The target was a bacterial DUF4258 domain-containing protein.

Target sequence: MAAETIDMRDDVTDKYGNLVYLTDERWDHIIEGHGILNGHRAEILSTVRSGKRRRSPYHPEIFFYKKTFRHLKGRLQKIEVVVAFHWQGDKSNNFIVTAYPA

Starting nanobody, numbered sequentially along the chain: QVQLVESGGGLVQAGGSLRLSCAASGRTFSDYDFGWFRQAPGKERDIVAAIFFLGEYTYYADSVKGRFTISRDNAKNTVYLQMNSLKPEDTAVYYCNAADRDAVDGEDDGSWGQGTQVTVSS

In silico complex, binder last:
Amino acid sequence: MAAETIDMRDDVTDKYGNLVYLTDERWDHIIEGHGILNGHRAEILSTVRSGKRRRSPYHPEIFFYKKTFRHLKGRLQKIEVVVAFHWQGDKSNNFIVTAYPA
Amino acid sequence: QVQLVESGGGLVQAGGSLRLSCAASGRTFSDYDFGWFRQAPGKERDIVAAIFFLGEYTYYADSVKGRFTISRDNAKNTVYLQMNSLKPEDTAVYYCNAADRDAVDGEDDGSWGQGTQVTVSS
């Protein structure tokens, strides 16, 4: 079977039931700024899925997820992911803004 | 605790510009996110702008978008607020806040400076 075209976004559900997505455009932004994260899209999604979440004290729509990856080396052992939470009517619109080694 | 000292306030005519500075000391600057707040007489302290993790992400209140720019200089341990096209409603005491990026939610209100007065005359 021929491969499907690459999905423009990946979805993940956090442990609170919130749907969050990562677009290919935001992924390109992340690896442009943090090349060490290239090849680690799965770890970014995992950080949102099961990482520790904290709310921004400055902007109520911004949350930070942080997770330790003991099987990785060096700066990749801790990843922080920034997520913006929005509502559009009764539908959520939550997306990964950026990520970096933390 | 991180110590914060604001400066750069003053009296300015409407349409003018000011740059506020927030010098941080006592702790590692990169461990903190920073926000500028303002408080007019009789009003609550409101967020104006914030800057996160080395400048990777910034936030602006709608009332200041396009006019104010938050930035940080990690070598000088200083956060700036460039305020352009100032209006009389921007008159307030401006405060810098530093929030520990590793603090547990609900345990830390952050550290505050003493504030710097900005007065915009018409």

All structures and outcomes described here were computed, and none was backed by experiment.

Trial 1 made the mutations F53->H/E107->P, and predicted binding went up. In CDR2, H53 kept the phenylalanine's contact with target Y100 and also reached target A102. In CDR3, E107 had made no consistent contact, whereas the proline rested against target P57. Binder G35 also gained a backbone hydrogen bond to target Y58. Neither mutation could be credited alone, and both went into the template, the best design so far.

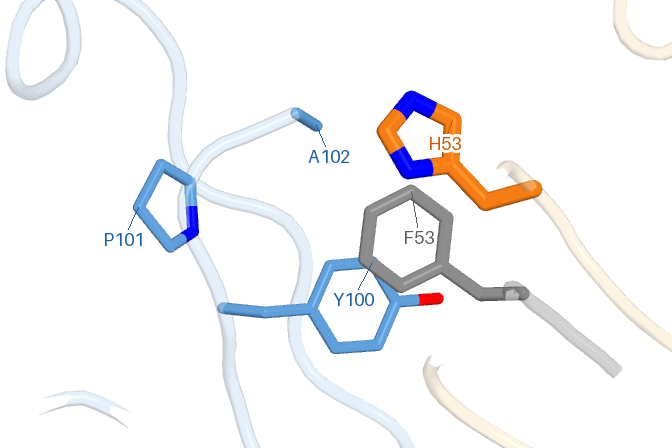
F53->H beside target Y100, P101 and A102, with the old side chain in gray, the new one in orange and target residues in blue. Only one of the repeated predictions is pictured each time, with dashes for its possible hydrogen bonds; the text counts only contacts that most of the models share.

In trial 2 the binder was altered by D33->L, and its predicted grip loosened greatly. This CDR1 aspartate had formed a salt bridge with target R54 and a backbone hydrogen bond to target Y58. The variant could not be placed reliably on the target. Leucine cannot pair with arginine's charge, which plausibly contributed, and D33 stayed.

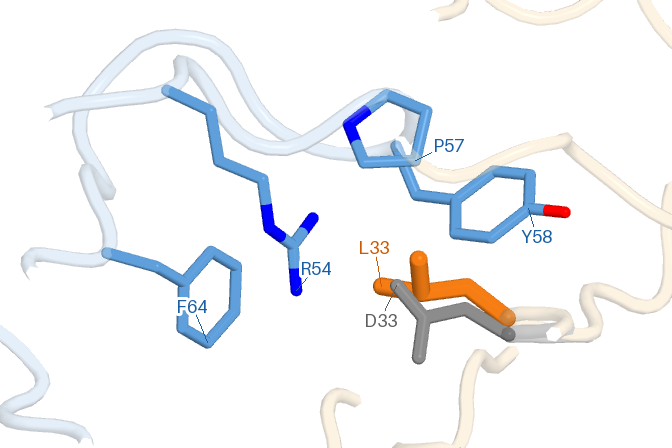
D33->L laid onto the template's pose, with target R54, P57, Y58 and F64.

Trial 3 introduced R101->K/P107->F into CDR3, and the predicted outcome was a decline. R101 had made a salt bridge with target E80 and a backbone hydrogen bond to target R54, though it sat near the positive charges of target R54 and K66. The lysine merely lay against R54, while F107 lost the proline's contact with target P57. A new hydrogen bond from binder Y59 to target H59 evidently did not compensate, and the pair was dropped.

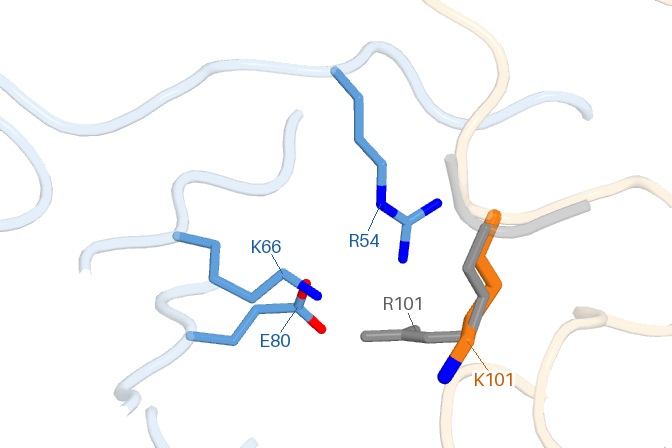
R101->K with target R54, K66 and E80.

For R101->K alone, in trial 4, binding probably deteriorated as well. The lysine again touched target R54 without the salt bridge or backbone hydrogen bond, and it remained close to target K66. In this template, arginine's bond to target E80 seemed worth the unfavorable charges nearby, and R101 was retained.

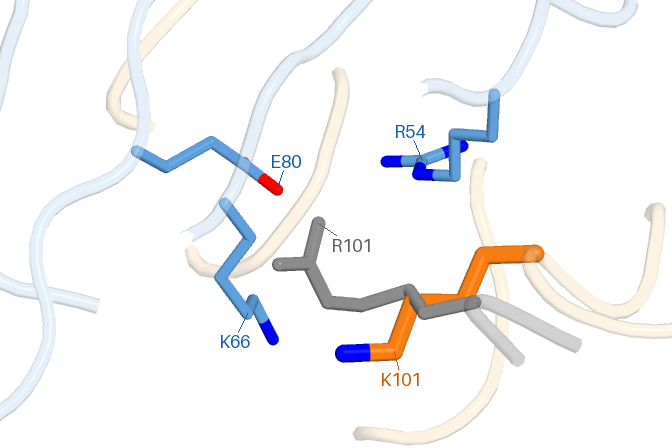
R101->K on its own among target R54, K66 and E80.

With Y57->L in trial 5, predicted binding fell steeply. The CDR2 tyrosine had spread across target I62, F64 and V82, a hydrophobic patch on the strands, and leucine reached only V82. A greasy side chain was apparently not enough without the length and flat face of the ring. The template kept Y57.

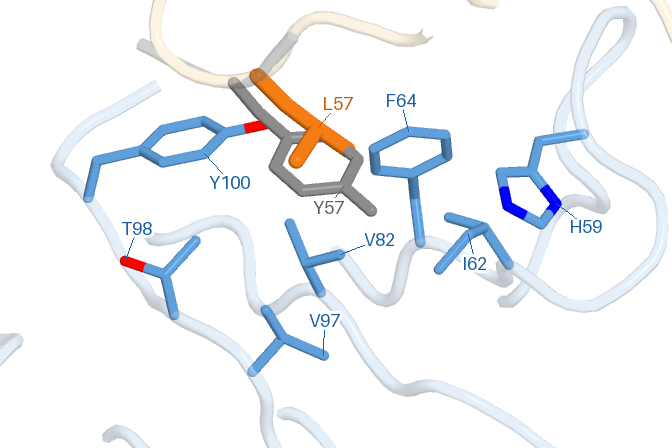
Y57->L with target H59, I62, F64, V82, V97, T98 and Y100.

Trial 6 altered CDR3 by A99->P, which severely weakened the modelled grip. The alanine had nestled against target P57 and Y58 and hydrogen-bonded to Y58 through its backbone. No dependable pose emerged for the variant. Proline removes the backbone NH and restricts the chain, either of which could have spoiled so close a fit, and A99 remained.

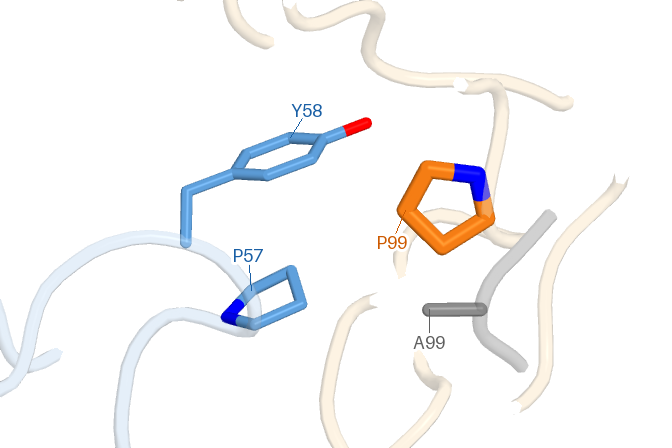
A99->P next to target P57 and Y58.

The change in trial 7 was D33->L/F52->N, and the result was a decline in predicted binding. L33 lay against target P57, Y58 and F64 and kept the backbone bond to Y58, but the salt bridge to target R54 was gone. In CDR2, F52 had touched target Y58, H59 and F64; asparagine kept only F64 and added a hydrogen bond to target Y100. Binder L54 took over the contacts with target Y100 and A102 from binder H53. Leucine could thus be accommodated at 33 in this setting, but the pair was not adopted.

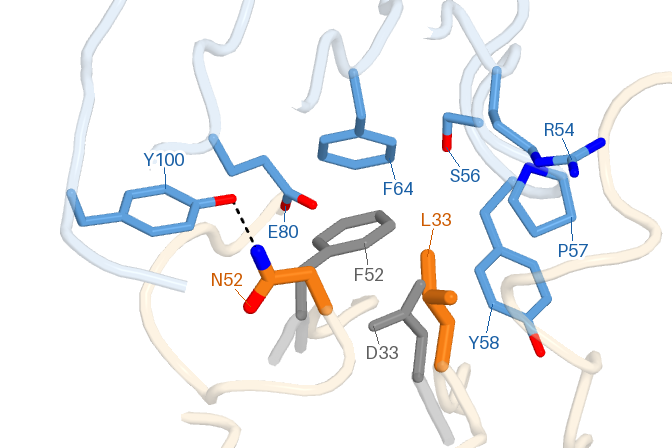
D33->L/F52->N with target R54, S56, P57, Y58, F64, E80 and Y100.

For F52->N alone, in trial 8, binding probably improved. The asparagine gave up the ring's contacts with target Y58 and H59, but stayed against target F64 and hydrogen-bonded to both target E80 and Y100. A small amide seemed to suit this polar edge of the hydrophobic patch. Binder D33 settled against target P57 and Y58, although it and binder G35 lost their backbone bonds to Y58, and binder L54 replaced H53 against Y100. The comparison pointed to D33->L as the liability in trial 7, and N52 joined the template.

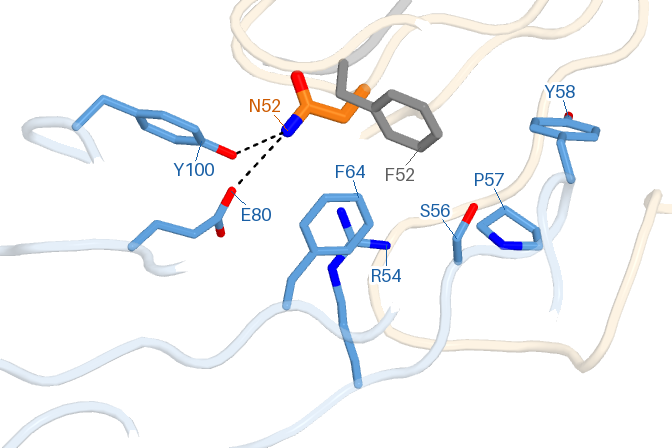
F52->N with target R54, S56, P57, Y58, F64, E80 and Y100.

Trial 9 applied R101->K to this new template, and predicted binding rose. With N52 now bonded to target E80, the arginine no longer had its salt bridge there and simply lay against target R54, close to the like charge of target K66. Lysine kept the R54 contact without that close approach. This may explain the reversal from trial 4, when arginine had more to lose, though the contacts account for the gain only partly: binder D102 and D105 lost salt bridges to target K52 and R55, respectively. K101 was carried forward.

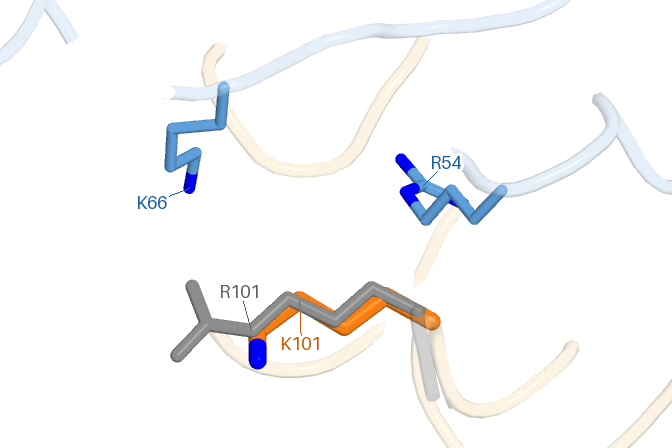
R101->K beside target R54 and K66.

In trial 10 the binder received G35->R, and its predicted hold became far weaker. The CDR1 glycine had only grazed target Y58, and the variant had no trustworthy pose. Most likely there was no room for a long, charged side chain where that tyrosine sat against the binder, so G35 stayed.

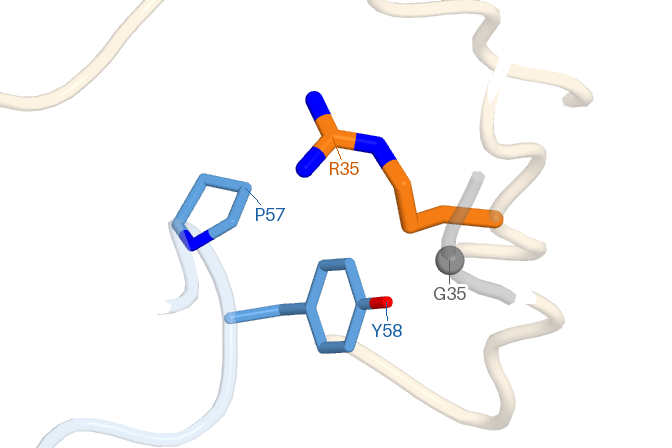
G35->R near target P57 and Y58.

Trial 11 brought E56->N/N97->Y, and the outcome was a large predicted decline. E56 in CDR2 had rested on target Y100, while N97 in CDR3 had held target Y58 through close contact and both backbone and side-chain hydrogen bonds. The complex could no longer be modelled with confidence. Crowding of Y58 by the new ring was a reasonable suspect, but the mutations were not separated, and neither was kept.

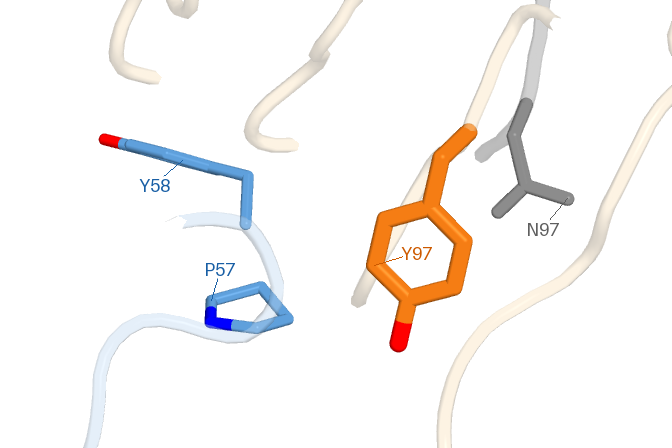
N97->Y with target P57 and Y58.

For the D33->T/K101->R variant of trial 12, binding probably deteriorated a great deal. Threonine touched target Y58 and bonded to it through the backbone, but lost the salt bridge to target R54 and the contact with target P57. The restored arginine left R54 and again approached target K66. Binder N52 also lost its hold on target F64 and E80. Trial 9 had already favored lysine in this setting, so the threonine could not take all the blame. The template was unchanged.

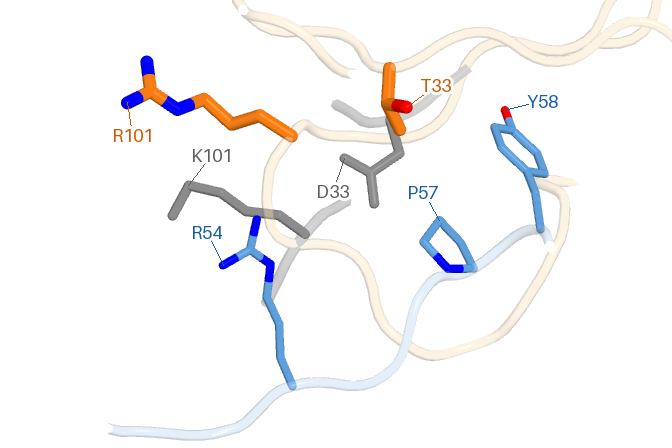
D33->T/K101->R with target R54, P57 and Y58.

With Y59->F in trial 13, predicted binding moved in neither direction to any real extent. Both rings lay against target H59, suggesting that the hydroxyl added little at this CDR2 position. With nothing gained, the template kept Y59.

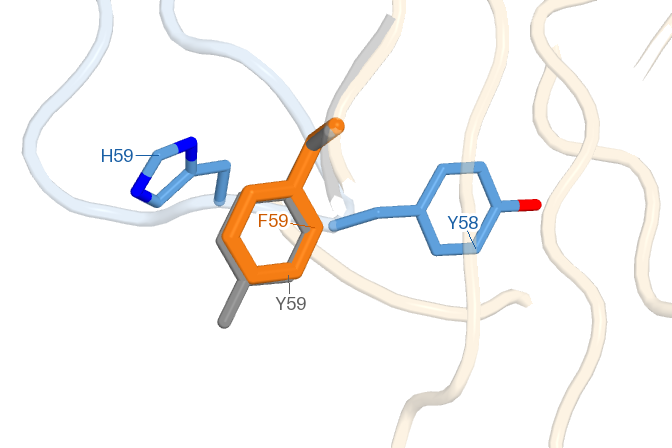
Y59->F beside target Y58 and H59.

Trial 14 altered CDR2 by L54->F, loosening the modelled grip considerably. Leucine had fitted against target Y100 and A102. Phenylalanine kept A102 but exchanged Y100 for target E80, a charged group that makes a poor partner for a nonpolar ring. The larger residue seemed to fit the spot badly, and L54 was retained.

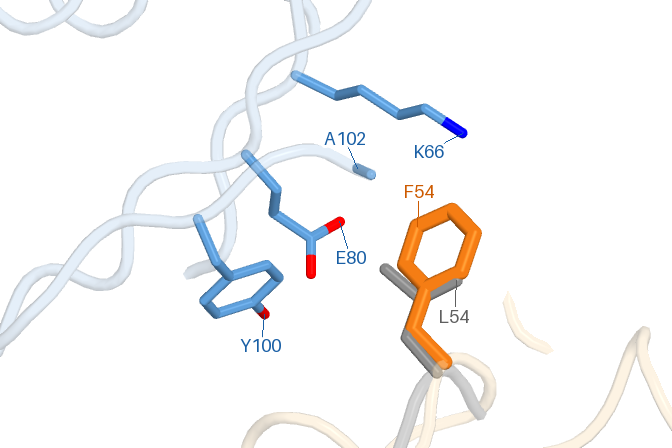
L54->F with target K66, E80, Y100 and A102.

The mutation in trial 15 was N52->K, and predicted binding declined sharply. Lysine stayed against target F64 and formed a salt bridge with target E80, but it lost the hydrogen bond to target Y100 and brought a positive charge close to target R54. Binder D33 lost its salt bridge to R54 and its packing against target P57 and Y58, regaining only a backbone bond to Y58. The new ion pair apparently cost more than it supplied, and N52 stayed.

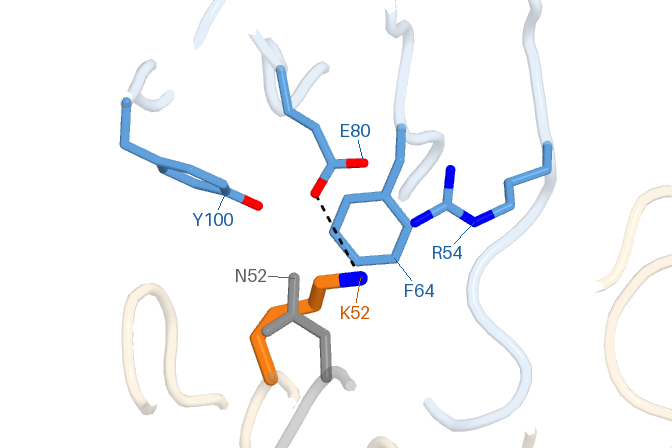
N52->K with target R54, F64, E80 and Y100.

For K101->P, in trial 16, binding probably worsened. Proline kept the lysine's contact with target R54 and added one with target P57, and binder H53 gained a hydrogen bond to R54. These contacts did not explain the decline, although strain in the CDR3 backbone was a possibility. The template kept K101.

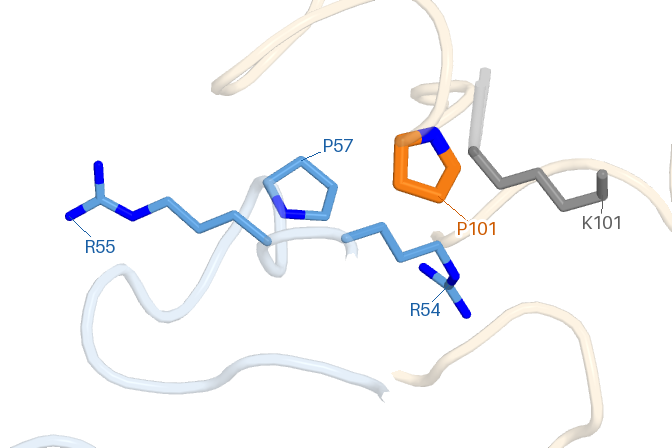
K101->P with target R54, R55 and P57.

Trial 17 made Y57->R/A98->S, and predicted binding dropped a long way. Y57 had covered target I62, F64 and V82 and hydrogen-bonded to target H59, while A98 in CDR3 had made a backbone hydrogen bond to target Y58. The variant found no reliable pose. Putting a charge on the hydrophobic patch was a likely cause, consistent with the loss of the ring in trial 5, but the serine was never tested alone. Both were discarded.

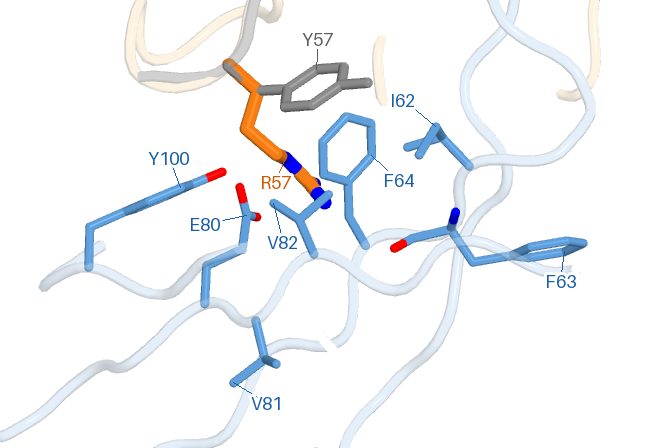
Y57->R laid onto the template's pose, with target I62, F63, F64, E80, V81, V82 and Y100.

The best design overall was therefore the template from trial 9, carrying F52->N/F53->H/R101->K/E107->P. Its interface was modelled with confidence, and it was predicted to bind far better than the starting nanobody.

Final sequence: QVQLVESGGGLVQAGGSLRLSCAASGRTFSDYDFGWFRQAPGKERDIVAAINHLGEYTYYADSVKGRFTISRDNAKNTVYLQMNSLKPEDTAVYYCNAADKDAVDGPDDGSWGQGTQVTVSS

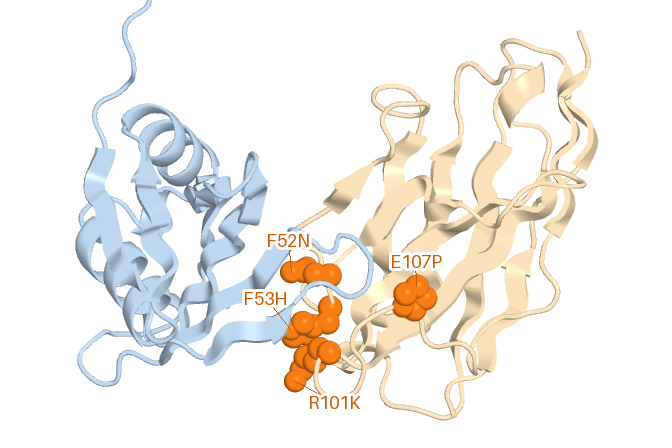
The whole final complex, with the target in pale blue, the binder in pale orange and the side chains that differ from the start as orange spheres.

The predictions favored, above all, a close fit around target Y58 and neighboring P57. Binder D33, F37, I47, A50, N97, A99 and P107 surrounded the tyrosine, and the backbone of binder residues 97 to 99 hydrogen-bonded to it. This site appeared to need glycine at 35 and a small residue with an ordinary backbone at 99. Target I62, F64 and V82 were best covered by the tyrosine ring at binder 57, while either tyrosine or phenylalanine at binder 59 served for target H59. Leucine at binder 54 suited target Y100 and A102 better than a bulkier ring did.

On the polar side, the predictions favored aspartate at binder 33 to pair with target R54, and a small neutral amide at binder 52 to link target E80 and Y100. Lysine was preferred at binder 101, but only once N52 was present and arginine had lost its bond to E80. They argued against bulk at 35, proline at 99 or 101, giving up the charge at 33 or the ring at 57, and positive charge that approached target R54 or K66 without enough gained in return.